Nanobody design against a Blautia Tad2 family protein

The target is a Thoeris anti-defense Tad2 family protein from an unclassified Blautia, and the sequence used may be one domain of it. The binder is a 117-residue nanobody.

Target sequence: MNIYNAVKQALQEKKVMYRREVAELLGCNIAVVIKPTNSYGCCVIETVRRMEGKWVVEKAGTLWNPTADDLQAEDWTSLE

Starting design: QVQLVESGGGLVQAGGSLRLSCAASGISGPFDLMAWYRQDPGKQRALVARILKDGSITYDDSVKGRFTISRDNAKNTVHLQMNSLKPEDTAVYYCNAILMSRSSPYWGQGTQVTVSS

Folding the sequences together gives this model.
């Protein structure tokens, strides 16, 4: 899905979003995720790791600065 | 601008060796993940080798024991030592890198490796 629908869905479902291309490159146990929010003047980017069947924050979230590629991407997906 | 530039490709006879290098510019810190992919005509890119910042390495089974991935965090470079090359190793090899602070991957332009019989 495009970024507009990904953000809308993530806010509605209280979930995070990620690029499918990046998830495939990282493999099944680590993900880079975006948390849509208005709290910091931009969205938050985090690294999460799969541990014992759960996603656990590995690296504290930082401010996300999207690129033109991020804004135009159509492979945005919600993290299950 | 972050750029990845591959080098070290070329023509080599079967049984020979090549060393691929990928140099990054436009970034001061090490990538969280660096990898080599190959692309055959008409196919999707396939993982050859991956190395994480913590030193964890993954190889495709077809290259285990013949190829060695290494990285130099200080120079922000990744290398692929390709030994005992076979004609089947002929492909375009791409450098890939990921920063966990970015939601998009980085790719090089690719370097041709050709192994003749």
């Amino acid at each position: 899905m495009n970024i507009y629908n990904a953000v809308k869905q993530a806010l509605q479902e209280k979930k995070v979003m990620y690029r499918r291309e990046v998830a495939e490159l990282l493999g099944c146990n680590i993900a880079v995720v975006i948390k849509p929010t208005n709290s910091y003047g931009c969205c938050v980017i985090e690294t999460v790791r799969r541990m014992e069947g759960k996603w656990v924050v590995e690296k504290a979230g930082t401010l996300w600065n999207p690129t033109a590629d991020d804004l135009q991407a159509e492979d945005w997906t919600s993290l299950e | 601008q972050v750029q990845l530039v591959e080098s070290g490709g070329g023509l080599v006879q079967a049984g020979g060796s090549l060393r691929l290098s990928c140099a990054a510019s436009g970034i001061s810190g090490p990538f969280d993940l660096m990898a080599w992919y190959r692309q055959d005509p008409g196919k999707q890119r396939a993982l050859v080798a991956r190395i994480l910042k913590d030193g964890s390495i993954t190889y495709d089974d077809s290259v285990k024991g013949r190829f060695t991935i290494s990285r130099d965090n200080a120079k922000n470079t990744v290398h692929l030592q390709m030994n005992s090359l076979k004609p089947e190793d002929t492909a375009v090899y791409y450098c890939n890198a990921i920063l966990m602070s970015r939601s998009s991957p980085y790719w090089g332009q690719g370097t041709q490796v050709t192994v003749s019989s």

The site centers on a target helix carrying E21, V22, L25 and L26, with neighboring strands and W64 and D70 nearby. The starting design covers it mainly with CDR3, helped by CDR1, CDR2 and framework residues Y37 and W107. Numbering is sequential along each chain rather than by an antibody scheme, and all edits are to the binder. The structures are models, so every effect on binding is a prediction, not a measurement.

In the models, L33->I + S103->W + P105->K appears to compromise binding. Beforehand, L33 in CDR1 rests on target L26, while in CDR3, S103 hydrogen-bonds to target W64 and D70 and P105 lies against the helix. The variant cannot be placed reliably. Added bulk or a charge near the helix may be responsible, but the edits cannot be separated.

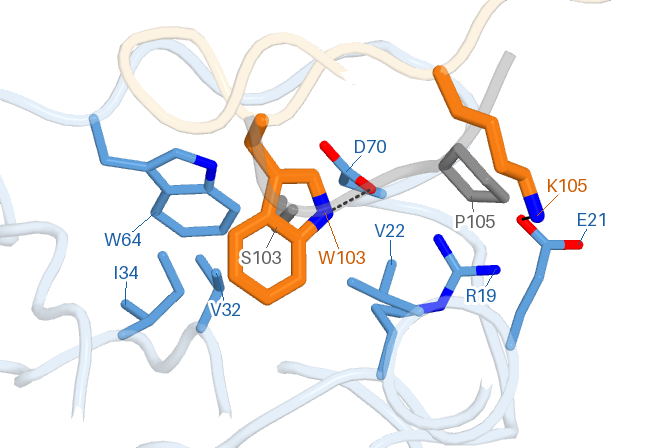
S103->W and P105->K near target E21, V22, W64 and D70, with old side chains in gray, new ones in orange and target residues in blue. Dashes in these pictures mark polar contacts in a single prediction; the text counts only contacts that most of the models share.

Judged against the best design so far, still the starting one, R50->I + N96->V is predicted to diminish binding. R50 in CDR2 donates a hydrogen bond to the backbone of target L25, and N96 in CDR3 touches that leucine. Isoleucine has no side-chain donor, which may contribute, though the model yields no dependable complex to check.

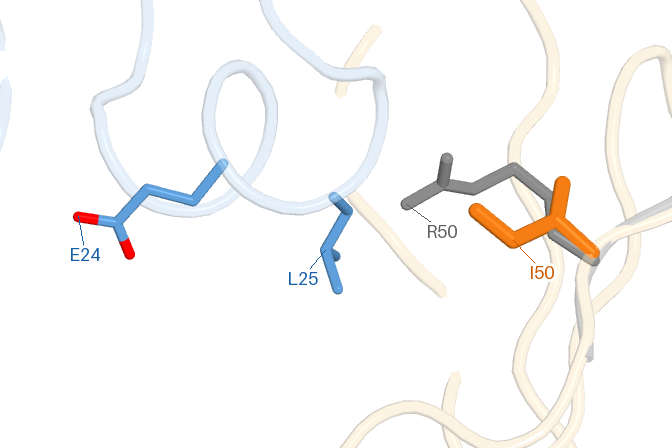
R50->I near target E24 and L25, with the variant laid onto the earlier design's pose.

Applied to the starting design, S103->A favors predicted binding and is carried forward. Alanine gives up the hydrogen bonds to target W64 and D70 and nestles against target I34, W64 and W76. A small nonpolar group plausibly suits this greasy recess, where a hydroxyl must shed its water to enter.

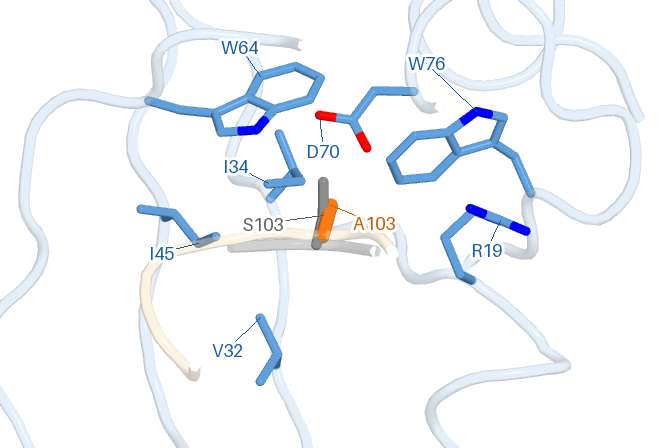
S103->A among target I34, W64, D70 and W76.

The K53->D + M100->L + P105->Y variant is expected to bind less tightly than the best design so far. K53 in CDR2 has no lasting contact, M100 in CDR3 lies on a nonpolar target patch, and P105 covers the helix. Branched leucine may fit less easily than flexible methionine, but the binding mode is too uncertain to blame one edit.

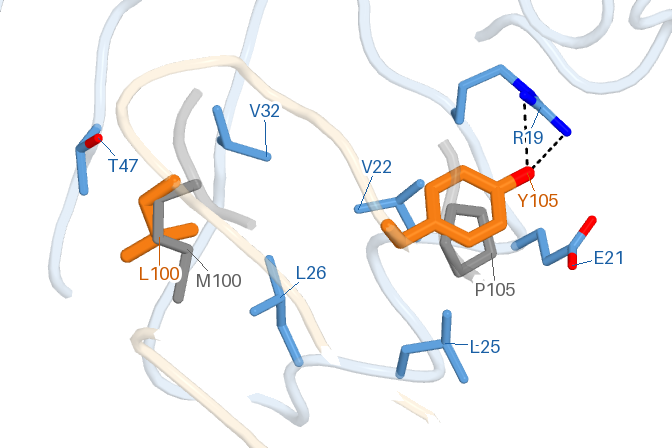
P105->Y and M100->L near target E21, V22, L25, L26 and V32.

With S104->N, predicted affinity sinks far below that of the best design so far. The CDR3 serine hydrogen-bonds to target R19 and D70, and its backbone also bonds to D70. Asparagine leaves no credible bound arrangement, perhaps because its larger amide does not fit so close to the target.

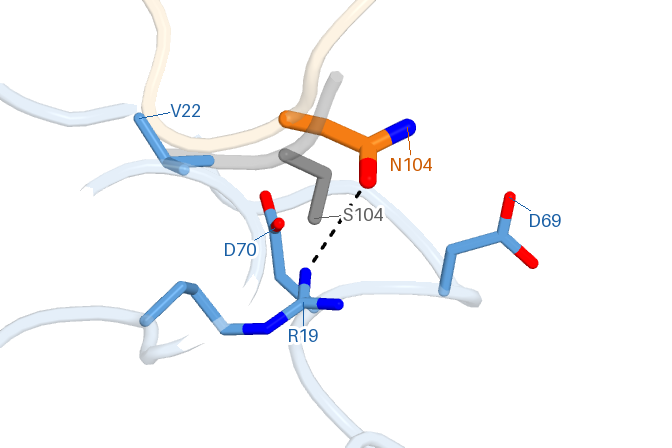
S104->N beside target R19 and D70.

With P105->Y alone, modeled binding is diminished. Proline contacts target E21, V22 and L25 while stiffening CDR3. The tyrosine variant has no well-defined placement, suggesting that the loop in its present form accommodates the large ring poorly.

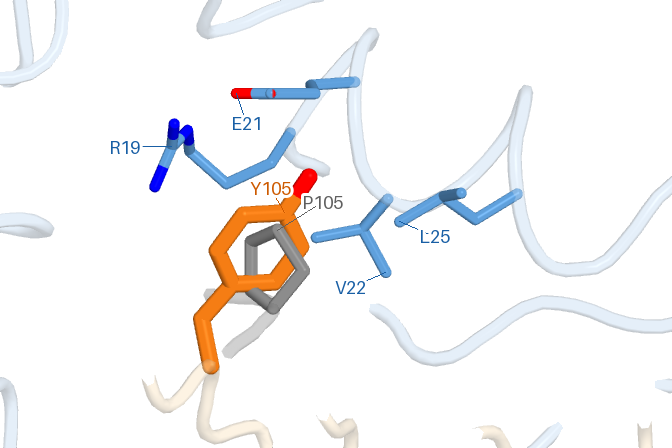
P105->Y beside target E21, V22 and L25.

In the models, L33->V + I98->V + P105->Y appears to boost binding, and all three edits are kept. V33 sits against target L26, which L33 was only grazing, and V98 in CDR3 retains contact with target L25 and L26. Y105 covers the same helix residues as proline and adds a hydrogen bond to target E21.

The interface shifts as well. In CDR2, R50 gains a hydrogen bond to the backbone of target E24, L52 meets target I30, and D54 forms a salt bridge with target R49. Meanwhile A103 leaves target W64, and S104 loses its side-chain bonds to target R19 and D70. Since tyrosine alone scores as a setback, the smaller valines may allow a seating that accommodates it.

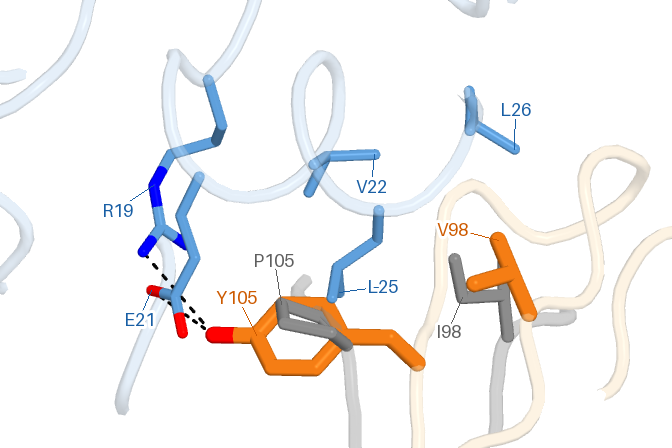
P105->Y and I98->V against target E21, V22, L25 and L26.

Judged against the best design so far, R50->F + M100->H + S101->Y is predicted to weaken binding greatly. It removes R50's bonds to the backbone of target E24 and L25, puts a polar ring where M100 meets target L26, I30, A31 and T47, and enlarges a CDR3 serine that skims target I45 and T62. Any of these could explain why no convincing complex forms.

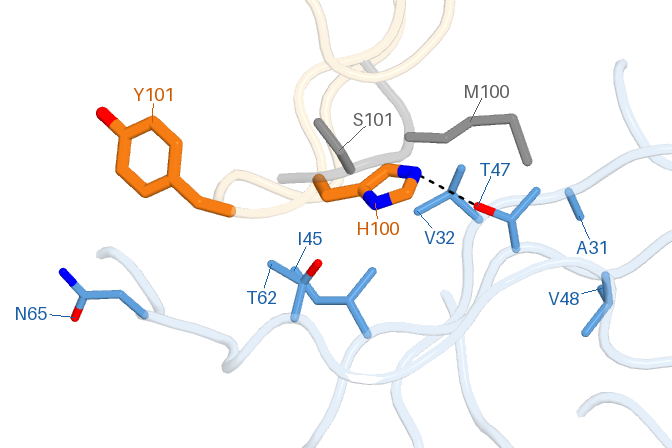
M100->H and S101->Y near target A31, I45, T47 and T62.

Applied to the best design so far, V98->Y + A103->T is about neutral for predicted binding and is not kept. Y98 contacts target V22 and L25 rather than L25 and L26. T103 keeps alanine's current contact with target I45 and adds hydrogen bonds to target W64 and D70. Binder L52 loses target I30 and R50's bonds shift, so gains and losses may cancel.

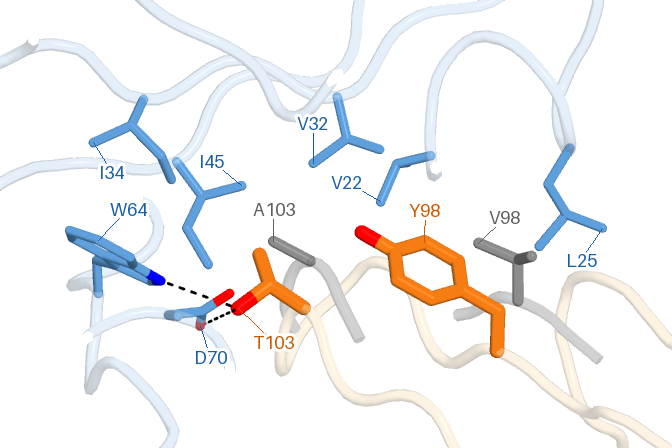
A103->T and V98->Y near target V22, L25, I45, W64 and D70.

The D54->I + Y105->K variant is expected to bind much less tightly than the best design so far. Isoleucine cannot form the salt bridge to target R49. Lysine might pair with target E21, but it is a poor substitute for a ring over target V22 and L25. These are inferences from the old contacts, as the new placement is unresolved.

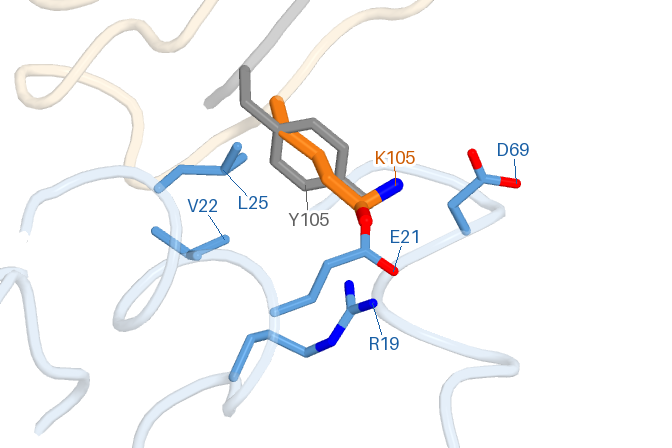
Y105->K near target E21, V22 and L25.

With V98->D + M100->V, predicted affinity falls far below that of the best design so far. Aspartate brings a charge to the spot against target L25 and L26, where burial would be costly, and valine has less reach than methionine toward target I30 and T47. The model settles on no trustworthy complex.

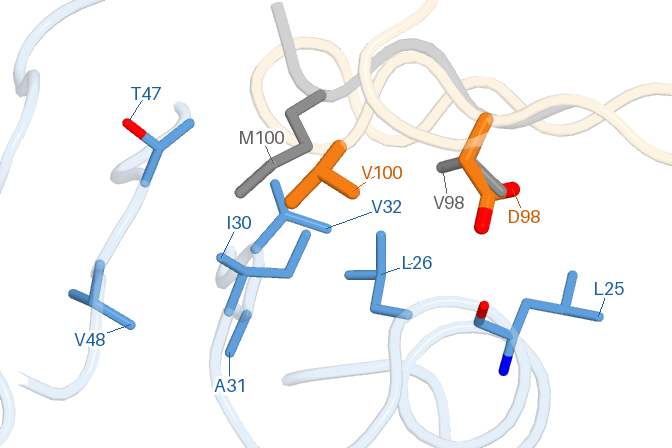
M100->V and V98->D near target L25, L26, I30 and T47, with the variant laid onto the earlier design's pose.

With A103->L, modeled binding is diminished. Alanine contacts target I45, whereas leucine also reaches target V22, V32, W64 and W76. However, binder L52 comes off target I30 and M100 off target A31. The larger side chain may fill the recess at the expense of the fit elsewhere.

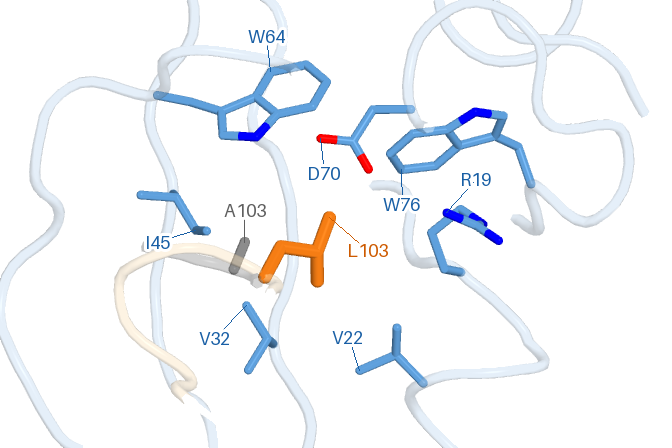
A103->L among target V22, V32, I45, W64 and W76.

In the models, N96->D + S101->N appears to compromise binding severely. N96 lies against target L25, while S101 is only marginally in contact. No reliable complex emerges. A charge beside the leucine is the likelier cause, though neither edit is tested alone.

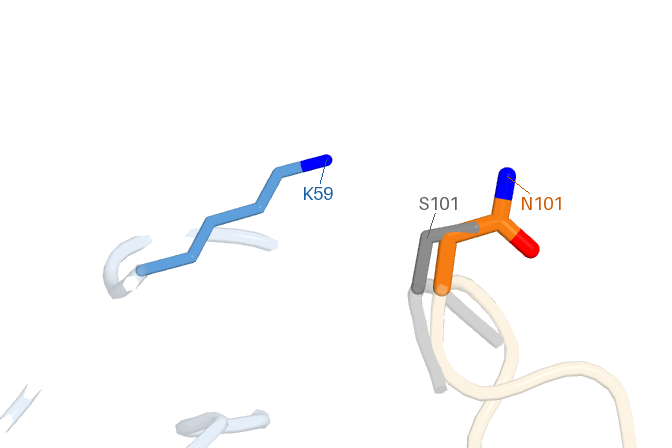
S101->N near target K59.

Judged against the best design so far, F31->E + K53->D confers improved predicted binding, and both edits are carried forward. Neither old residue holds a steady contact. Now E31 in CDR1 forms a salt bridge with target K59 and D53 forms one with target R49, against which binder D54 also settles. Matching these positive charges seems to outweigh D53's closeness to the acidic target E58 and M100's loss of target A31 and T47. K53->D also appears in an earlier, weaker design, so its value may depend on its companions.

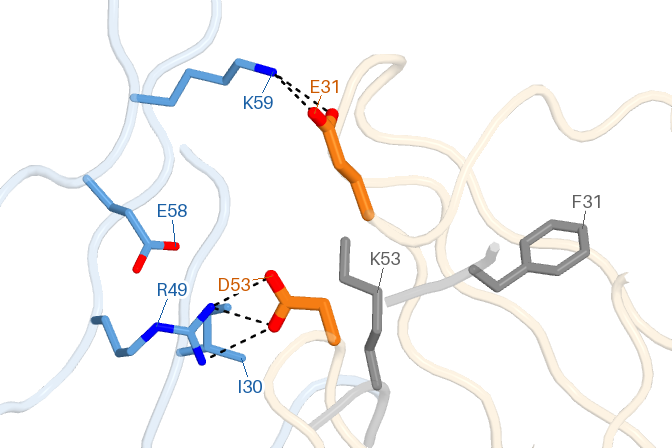
K53->D and F31->E near target R49, E58 and K59.

Applied to the best design so far, G29->V + S101->D leaves predicted binding about level and is not kept. Position 29 in CDR1 stays clear of the target. D101 forms a salt bridge with target K59 while binder E31 loses its own, so the lysine apparently just changes partners.

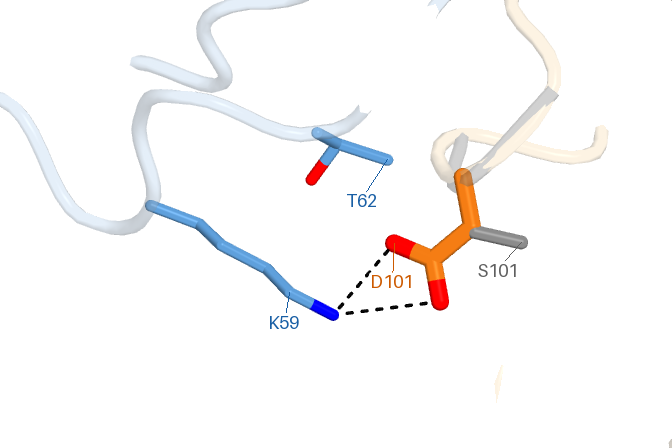
S101->D near target K59 and T62.

The S28->I + L52->N + T58->N variant is expected to bind about as tightly as the best design so far, and is not kept. Binder positions 28 and 58 make no lasting contact before or after. N52 lets go of target I30, which binder D53 picks up, and R50 loses its hold on the helix. The contacts do not explain why this costs so little.

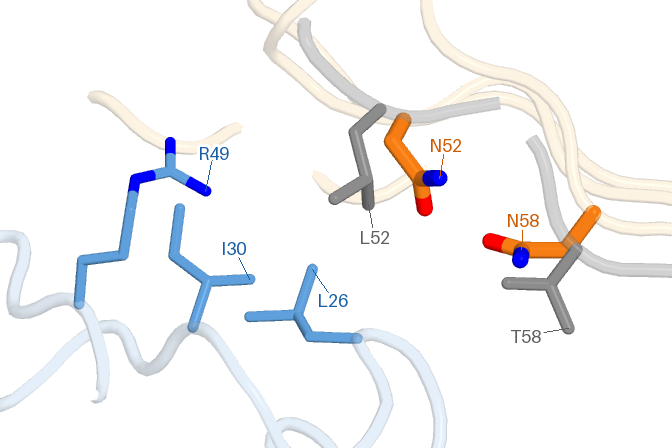
L52->N and T58->N near target L26, I30 and R49.

With L52->H + D53->A + S101->V, predicted affinity drops below that of the best design so far. H52 only brushes target L26 instead of resting on I30, A53 has no salt bridge to target R49, and V101 stays as marginal as serine. Since the previous design tolerates losing L52, the missing acid is a plausible cause, though not an isolated one.

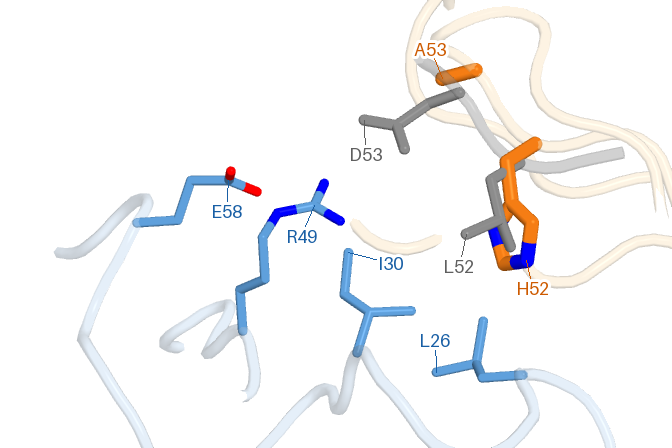
L52->H and D53->A near target L26, I30, R49 and E58.

With R102->W, modeled binding is diminished. At this CDR3 position, both arginine and tryptophan make only glancing contact with target I45 and W64, so the contacts offer no explanation.

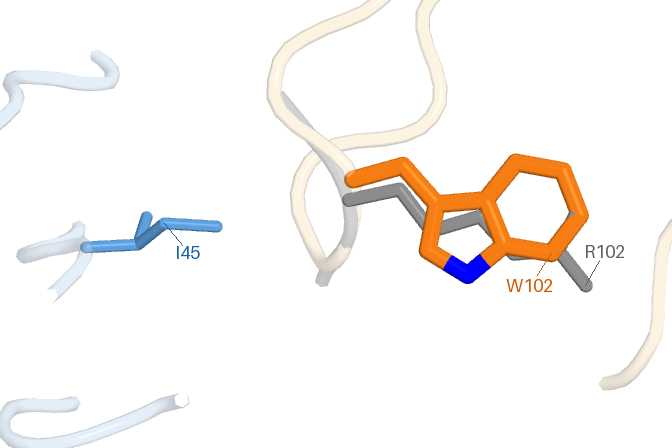
R102->W near target I45.

In the models, V98->N appears to compromise binding severely. Valine lies against target L25 and L26, while asparagine keeps only L26. Binder N96 also loses target L25, R50 its bond to target E24, and D54 its packing on target R49. A polar amide seems ill suited to the leucines, and the disturbance spreads across the interface.

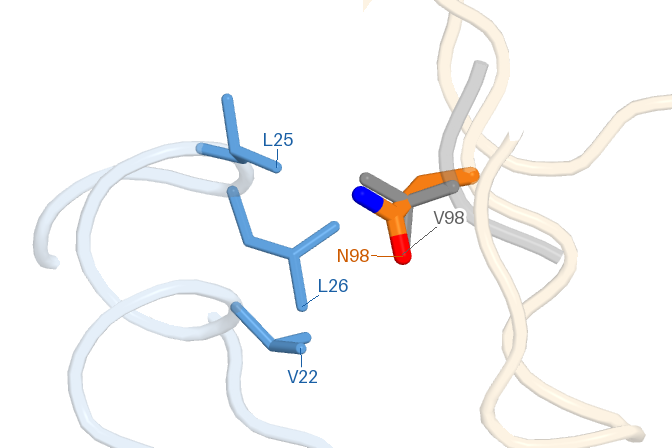
V98->N near target V22, L25 and L26.

The best design overall carries F31->E + L33->V + K53->D + I98->V + S103->A + P105->Y. It is predicted to bind far better than the starting design, with moderate confidence in the modeled interface.

Final design: QVQLVESGGGLVQAGGSLRLSCAASGISGPEDVMAWYRQDPGKQRALVARILDDGSITYDDSVKGRFTISRDNAKNTVHLQMNSLKPEDTAVYYCNAVLMSRASYYWGQGTQVTVSS

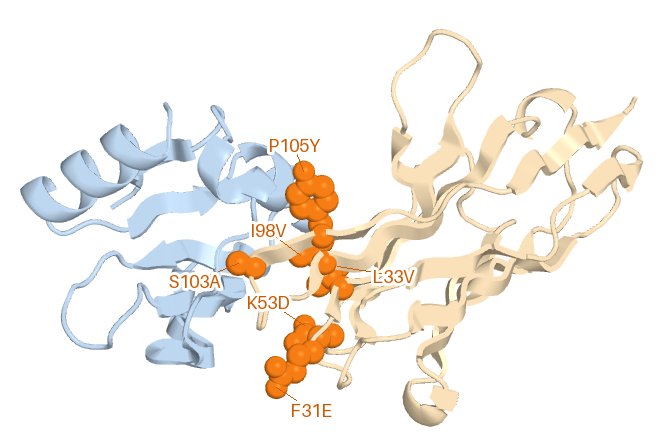
The whole final complex, with the target in pale blue, the binder in pale orange and side chains that differ from the start as orange spheres.

The predictions favor a binder that covers target L25 and L26 with largely uncharged side chains, here V33, Y37, N96, V98, Y105 and W107. Position 98 wants a hydrophobic residue, and Y105, which also bonds to target E21, is favored only in the company of the two valines. M100 covers target I30 and V32, and R50 bonds to the helix backbone. Every design replacing either fares worse, though always alongside other edits. Position 103 does best small, with alanine favored and threonine tolerated in combination.

At the rim, the predictions favor acids at binder positions 53 and 54 for target R49, and one acid, at 31 or 101, for target K59. They argue against small polar or charged residues at 98, an acid at 96, lysine at 105, bulk at 103, tryptophan at 102 and asparagine at 104.